The binder covers a surface of UPF0102 protein GPUN_2166, from Alteromonadaceae, where a helix runs beside the exposed edge of a β-strand.

Target sequence: MQSDTKHDQGKRAGQVAESKAKHYLESQGLRFIMQNFRVPQGEIDLIFKDMQQWVFVEVKYRGSSIRGHAAEYFTASKRSKMNKAIMCFLQQRNLNIHHTSLRIDVIAIDDTKLTWLDSV

Starting minibinder: MSETEEMEKLVEDFLKSKGIKNVKAIAFIRPNGDIHIIVPDLSEEKKEEIDKLKKSGEFKELFKLFDEFLEKRGGKPSYEVRIIENQAVIVIQ

Structure prediction before any mutation:
């Protein structure tokens, strides 16, 4: 099995960013549930509980080149796919979206700088 | 060595000096400038040891090192040590 060195570096950087995001959110009192939930319709990087509320997290990893606004962290297309994955997740757990407290958060990590956008 | 890597090492070295070995520290900088240094994956024994250091006031030794390291920020930072789940968190603000 062989893979491109550039592809491997990007995959490891993404895994490192997700691990850092996980540790940070746990340090803030969120309870980790799972990571890398994937369905054909979309995916969710990290899933937590904040007391009774489900927290679905998108992790953005960028080099030092991005000076972004909130829109650059979470595009409409990415949000749509994530919403579909959330619906699948809730359905698998027999949860009704209309009676389930939930939010979507974004964690953006640029080296050691961490931005947490809650309830996007 | 970056500023955050130096702070991580200060935490790791401090804990080692208190007999708490084989720990890793991970530093994050928030947009408002607050610094969070996380020591994850602690065993129950290490959590108890760190909690003891917190209650004894021994973390003041580490805070003095941070005061010297952060001298150019202006003002005096405030420090808090939190123990959450299997982690210790040093908050500098």
């Amino acid at each position: 099995m062989q893979s491109d060195t550039k592809h491997d570096q990007g995959k490891r950087a993404g895994q490192v960013a997700e691990s850092k995001a996980k540790h940070y959110l746990e340090s803030q009192g969120l309870r980790f549930i799972m990571q890398n939930f994937r369905v054909p319709q979309g995916e969710i990087d990290l899933i937590f509980k904040d007391m009774q509320q489900w927290v679905f997290v998108e992790v953005k990893y960028r080099g030092s080149s991005i000076r972004g606004h909130a829109a650059e962290y979470f595009t409409a297309s990415k949000r749509s796919k994530m919403n579909k994955a959330i619906m699948c997740f809730l359905q698998q757990r027999n949860l009704n979206i209309h009676h389930t407290s939930l939010r979507i958060d974004v964690i953006a990590i640029d080296d050691t700088k961490l931005t947490w956008l809650d309830s996007v | 060595m970056s500023e955050t890597e130096e702070m991580e090492k200060l935490v790791e070295d401090f804990l080692k000096s208190k007999g708490i070995k084989n720990v890793k520290a991970i530093a994050f900088i928030r947009p408002n400038g607050d610094i969070h240094i996380i020591v994850p994956d602690l065993s129950e024994e290490k959590k108890e040891e760190i909690d003891k250091l917190k209650k004894s006031g021994e973390f003041k030794e580490l805070f003095k090192l941070f005061d010297e390291f952060l001298e150019k920020r202006g003002g005096k930072p405030s420090y808090e040590v939190r123990i959450i789940e299997n982690q210790a968190v040093i908050v500098i603000q």

The binder's first strand pairs with that edge through backbone hydrogen bonds from its Ile29 to target Thr112 and Leu114. On either side, binder Phe28 and Arg30 bridge the target's strand and helix, while the binder's second and fourth strands cover more of the helix.

All structures and effects on binding described here come from computation, not from measurement. Mutations are in the binder, and each variant is built on and compared with the reference, the best design so far.

## Variant 1

What does A27P+F28Y+I38V do to the starting design?

Prediction: Predicted affinity falls sharply. In the reference, binder Phe28 nestles among target Lys20, Tyr24 and Leu114, and binder Ile38 rests on the helix. The variant has no reliable pose, but tyrosine may bury a hydroxyl unfavorably, and proline may distort the pairing strand.

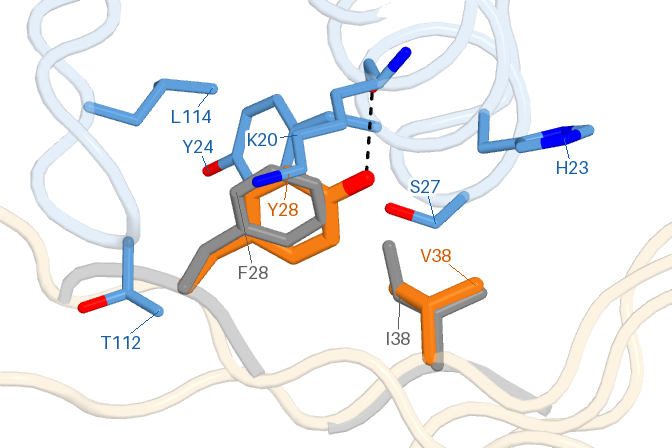
F28Y and I38V, with old side chains gray and new ones orange, beside target Lys20, Tyr24, Ser27 and Leu114 in blue. Each close-up shows one of several predicted models, with close polar atoms joined by dashes; some don't hold up in repeat predictions, and the text doesn't count them.

## Variant 2

How does R30N+D41E fare?

Prediction: It comes out far behind in the prediction, with its placement uncertain. Binder Arg30 ordinarily hydrogen-bonds to target Tyr24 and the backbone of target Leu114, whereas binder loop residue Asp41 only grazes target His23. Asparagine is probably too short to replace the arginine bridge, though neither mutation is tested alone.

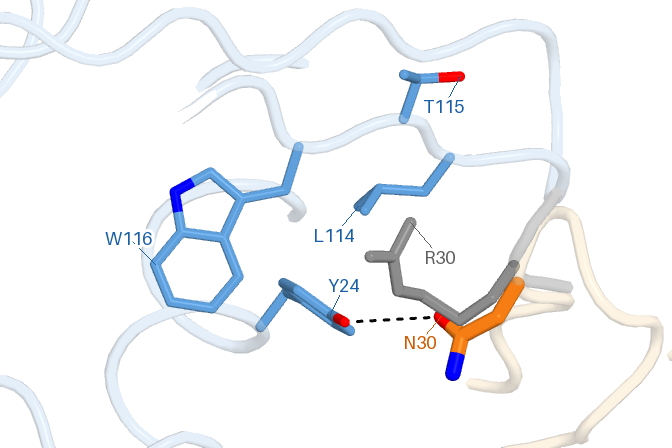
R30N beside target Tyr24, Leu114, Thr115 and Trp116.

## Variant 3

What follows from P40E+I84L?

Prediction: Predicted affinity is much lower, and no dependable complex emerges. In the reference, binder Pro40 lies against target His23, and binder Ile84 skims the end of the helix. Glutamate puts a charge at a previously nonpolar contact, which may be costly.

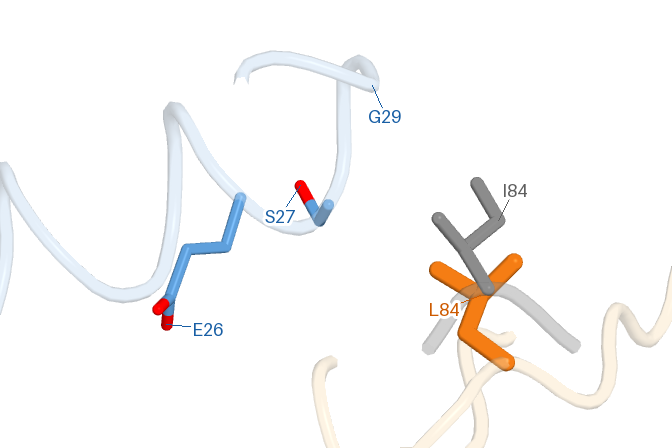
I84L near target Glu26, Ser27 and Gly29.

## Variant 4

Where does A25K+P31K+I84A stand?

Prediction: It lands well behind in the prediction. Of these binder positions, only Pro31 makes firm contact in the reference, with target Thr115. Losing proline could loosen the loop after the pairing strand, but there is no trustworthy pose to confirm this.

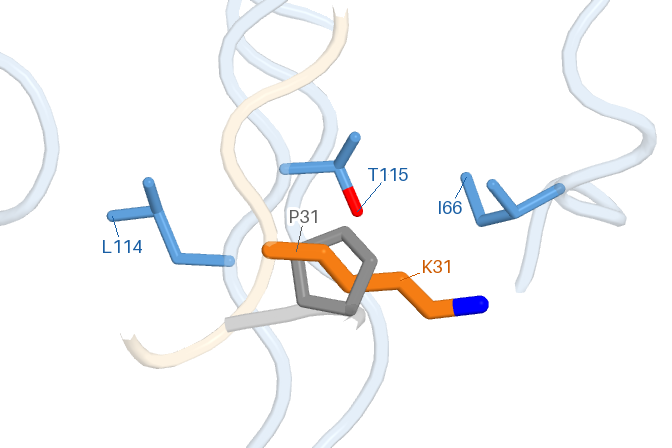
P31K near target Ile66, Leu114 and Thr115.

## Variant 5

What is the effect of I26R+A27Q?

Prediction: Predicted affinity falls steeply, leaving the binding mode unresolved. Binder Ile26 normally leans on target His23, and binder Ala27 brushes target Thr112. Long polar side chains may fit this stretch of the first strand poorly.

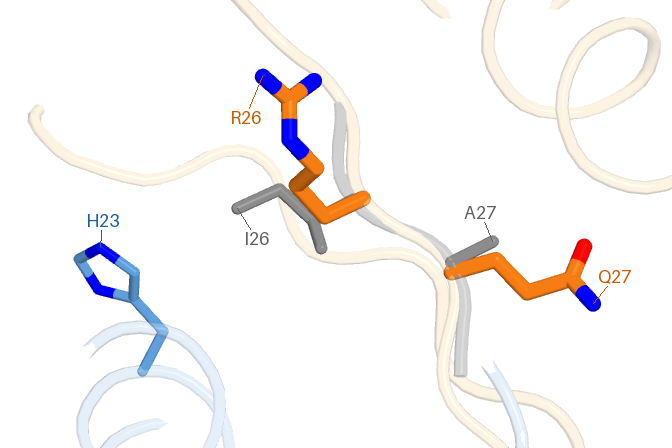
I26R and A27Q near target His23, with the variant laid onto the reference pose.

## Variant 6

How does F28M+Q87S+V89Q compare?

Prediction: It comes out ahead in the prediction and becomes the reference. Flexible, nonpolar Met28 keeps the binder against target Lys20 and Leu114, trading target Tyr24 for Ile109 and Thr112. On the binder's fourth strand, short Ser87 gives up hydrogen bonds to target Glu26 and the Ser27 backbone, and binder Gln89 takes over the latter.

Binder His36 also loses its bond to target Gln28, and binder Asp41 now lies near the similarly charged target Glu26. These mixed changes single out no cause for the gain.

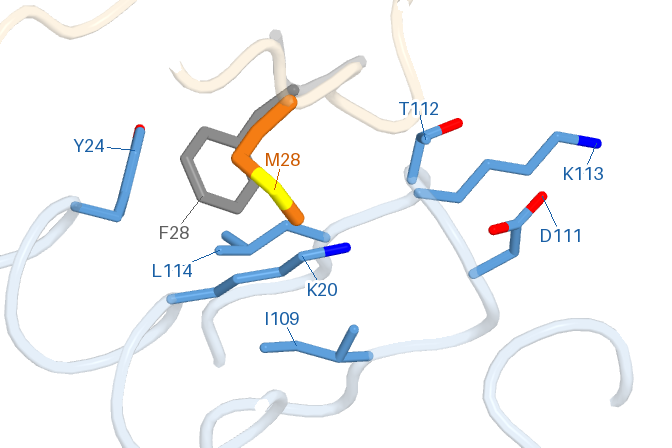
F28M among target Lys20, Tyr24, Ile109, Thr112 and Leu114.

## Variant 7

What happens with M28F+Q89L?

Prediction: Predicted affinity rises, making this the reference, with Ser87 retained. The binder's restored Phe28 touches target Tyr24 as well as Lys20, Ile109 and Leu114, so its ring plausibly fills the groove better than methionine. Binder Leu89 cannot keep glutamine's hydrogen bond, but binder His36 gains one to target Tyr24, and binder Ser87 settles against target Ser27. Either mutation could contribute.

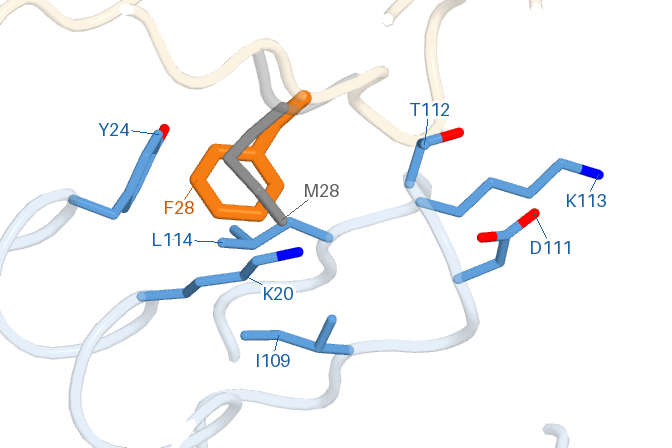
M28F among target Lys20, Tyr24, Ile109 and Leu114.

## Variant 8

What does I29A+E85K change?

Prediction: Predicted affinity is far lower. Binder Ala29 keeps the backbone bonds to target Thr112 and Leu114, and binder Lys85 meets target Gly29 as glutamate does, so the contacts do not explain the loss. Alanine's weaker preference for strands is one possibility.

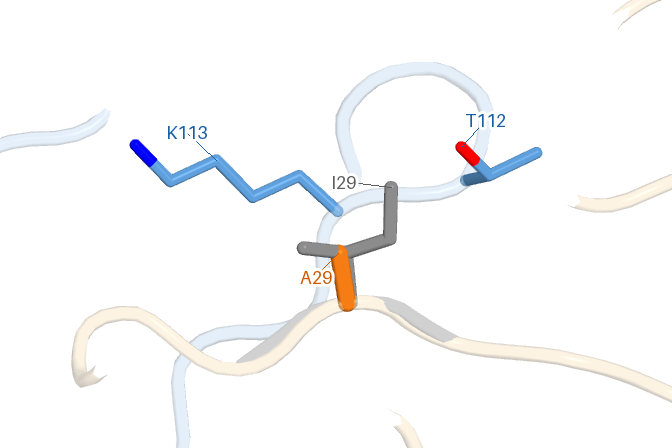
I29A beside target Thr112 and Lys113.

## Variant 9

How does F28Y+R30W perform?

Prediction: It finishes far behind in the prediction, without a credible pose. Both binder residues that bridge target Tyr24 and Leu114 change at once. Tyrosine adds polarity to a largely nonpolar groove, and rigid tryptophan is unlikely to reproduce arginine's hydrogen bonds.

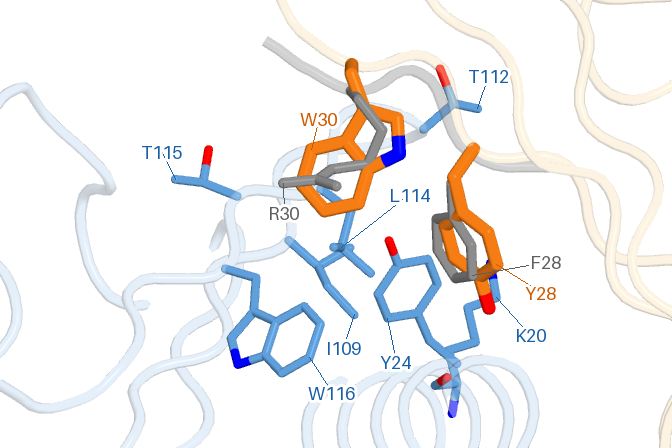
F28Y and R30W laid onto the reference pose, near target Lys20, Tyr24, Leu114 and Trp116.

## Variant 10

What comes of F28W+N86D+L89I?

Prediction: Predicted affinity falls a long way, and the binder cannot be placed reliably. Tryptophan may be too large for the groove that holds binder Phe28. Binder Asn86 and Leu89 make only glancing contacts in the reference, though aspartate at position 86 could repel target Glu26.

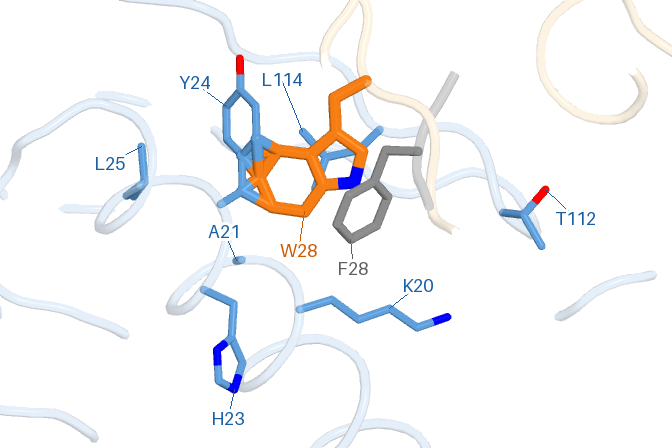
F28W among target Lys20, Ala21, Tyr24 and Leu114.

## Variant 11

Where does R30I+I38W+L89I land?

Prediction: Predicted affinity is much lower, with no settled binding geometry. Isoleucine cannot make the side-chain hydrogen bonds of binder Arg30. Tryptophan may also crowd target Tyr24 and Ser27, where binder Ile38 fits in the reference.

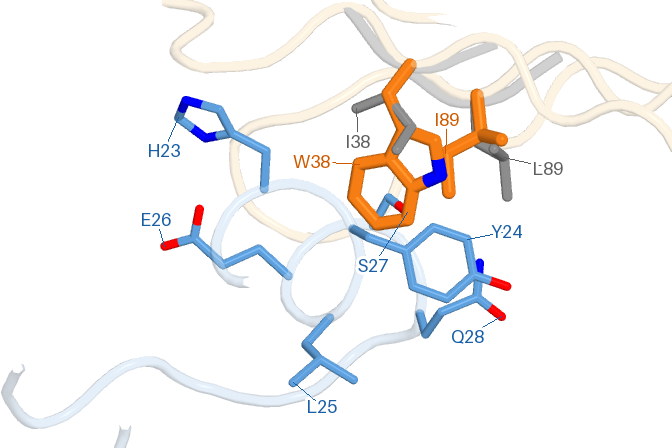
I38W and L89I laid onto the reference pose, beside target Tyr24, Ser27 and Gln28.

## Variant 12

What does A27M+I29V+P31R do?

Prediction: It comes out well behind in the prediction. Strand pairing survives, and binder Arg31 still meets target Thr115. However, binder Arg30 loses its bond to the target Leu114 backbone, and binder Glu85 leaves target Gly29. The mutations may therefore act indirectly, by displacing other side chains.

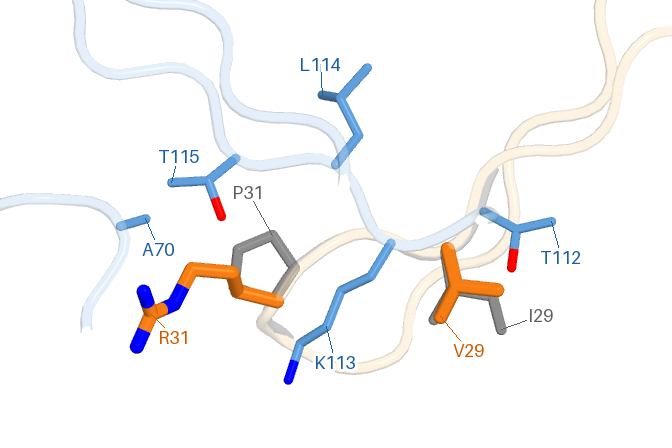
I29V and P31R near target Ala70, Thr112, Leu114 and Thr115.

## Variant 13

How does I26M+I38L+I84E turn out?

Prediction: Predicted affinity falls heavily, and the pose is uncertain. In the reference, these binder isoleucines line the target helix at His23, Tyr24 and Ser27. Reshaping two and giving the third a charge near target Glu26 may spoil that fit.

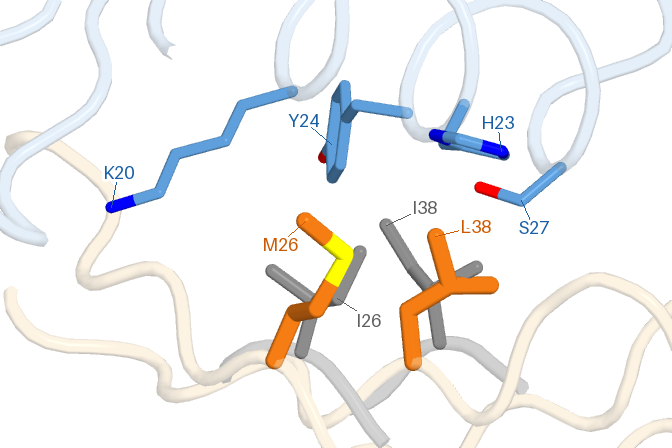
I38L and I26M beside target Lys20, His23, Tyr24 and Ser27.

## Variant 14

What results from I29V+R30K+P31Y?

Prediction: Predicted affinity is far lower. Binder Lys30 keeps a hydrogen bond to target Tyr24 but not to the Leu114 backbone, suggesting that arginine's forked tip offers more than charge. Binder Tyr31 also lacks proline's contact with target Thr115. Elsewhere, binder Phe28 leaves target Ile109, and binder His36 switches its bond from target Tyr24 to Gln28, so lysine alone cannot be blamed.

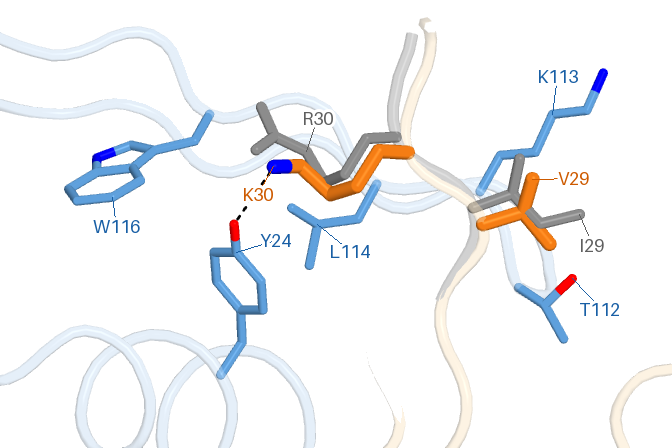
R30K and I29V near target Tyr24, Thr112 and Leu114.

## Variant 15

How does I38F+I84G measure up?

Prediction: It ends up far behind in the prediction and yields no convincing complex. Both binder isoleucines contact target Ser27 in the reference. Phenylalanine may sit awkwardly against the helix, while glycine removes a side chain and may slacken the loop.

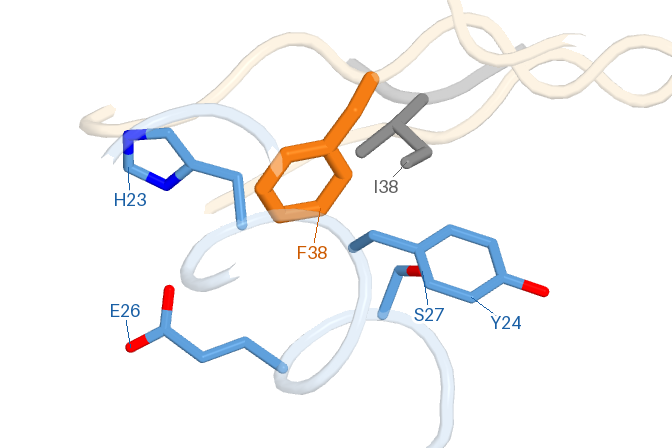
I38F beside target His23, Tyr24, Glu26 and Ser27.

## Variant 16

What is the outcome of I38V+P40Y+I84M?

Prediction: Predicted affinity is higher, and all three mutations enter the reference. The binder's smaller Val38 keeps contact with target Ser27 but not Tyr24. Binder Tyr40 offers target His23 an aromatic partner, and binder Met84 maintains the loop's contact with target Ser27.

Binder Asn86 gains a hydrogen bond to target Glu26, and binder Ile29 meets target Lys113. Meanwhile, binder Ile26, Phe28 and Glu85 lose target His23, Ile109 and Gly29, respectively. I38V also appears in variant 1, so its value cannot be separated from the accompanying changes.

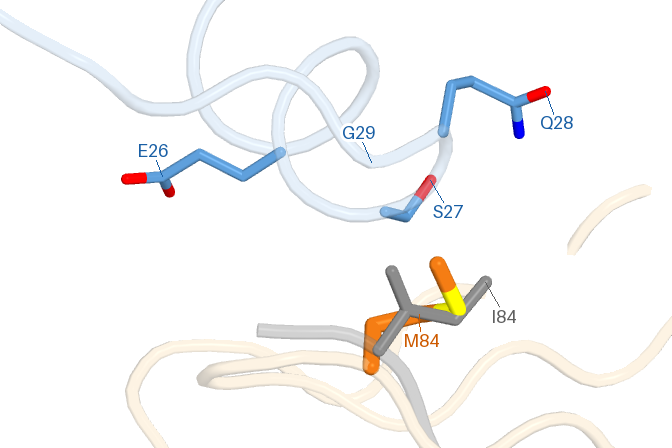
I84M beside target Glu26, Ser27, Gln28 and Gly29.

## Variant 17

How does A27E+V38Y play out?

Prediction: It comes out behind in the prediction. The binder shifts: its Glu27 now makes backbone bonds to target Thr112 and Leu114, while its Ile29 loses the Thr112 bond and reaches target Thr115. Binder Tyr38 meets target Tyr24 instead of Ser27, and binder Phe28 exchanges target Lys20 for Ala21. The strand appears to slip out of register, perhaps to accommodate tyrosine, and a new bond from binder Glu8 to target Thr112 seems not to compensate.

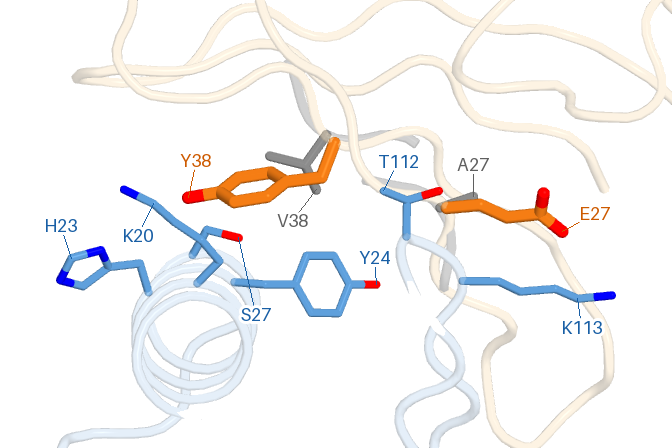
V38Y and A27E near target Tyr24, Ser27, Thr112 and Lys113, with the reference binder laid onto the new pose.

## Variant 18

What does F28S+S87Q bring?

Prediction: Predicted affinity falls sharply, and no reliable pose forms. Serine probably leaves a gap where binder Phe28 meets target Lys20, Tyr24 and Leu114. Binder Gln87 is accommodated in the starting design, making the lost ring the likelier cause.

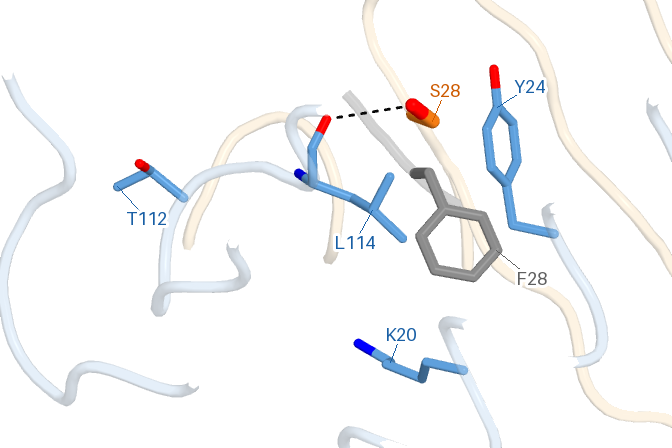
F28S among target Lys20, Tyr24, Thr112 and Leu114.

## What this target wants

Variant 16 is the best design overall. It differs from the start by I38V+P40Y+I84M+Q87S+V89L, with far higher predicted affinity and a confidently modelled interface.

Final sequence: MSETEEMEKLVEDFLKSKGIKNVKAIAFIRPNGDIHIVVYDLSEEKKEEIDKLKKSGEFKELFKLFDEFLEKRGGKPSYEVRIMENSALIVIQ

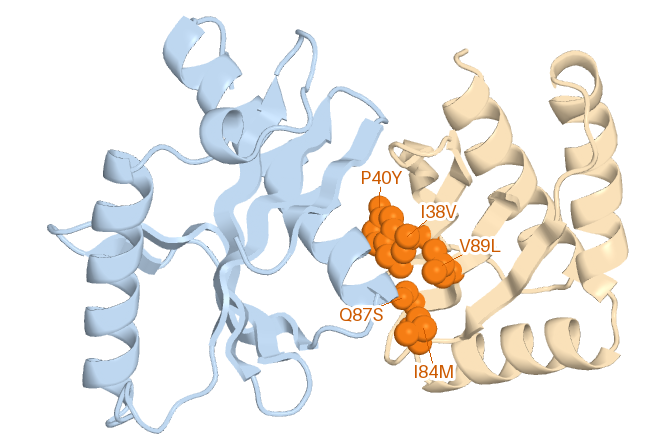
The final complex, with the target pale blue, the binder pale orange and side chains that differ from the start as orange spheres.

The predictions favor a binder strand paired with target Thr112 and Leu114, carrying Phe28, Ile29 and Arg30 and followed by Pro31. Phenylalanine fills the nonpolar groove, isoleucine suits the strand, arginine links target Tyr24 to the Leu114 backbone, and proline rests on target Thr115.

Along the helix, they favor uncharged side chains: binder His36 bonding to target Tyr24, aromatic binder Tyr40 on target His23, and polar binder Asn86 at target Glu26. Nonpolar binder Val38, Met84 and Leu89 surround target Ser27.

Because the mutations come in groups, individual cautions remain inferences. The predictions argue against serine, tyrosine or tryptophan at binder position 28, replacements for binder Ile29, Arg30 or Pro31, aromatic bulk at binder position 38, and new acidic side chains near target His23 and Glu26.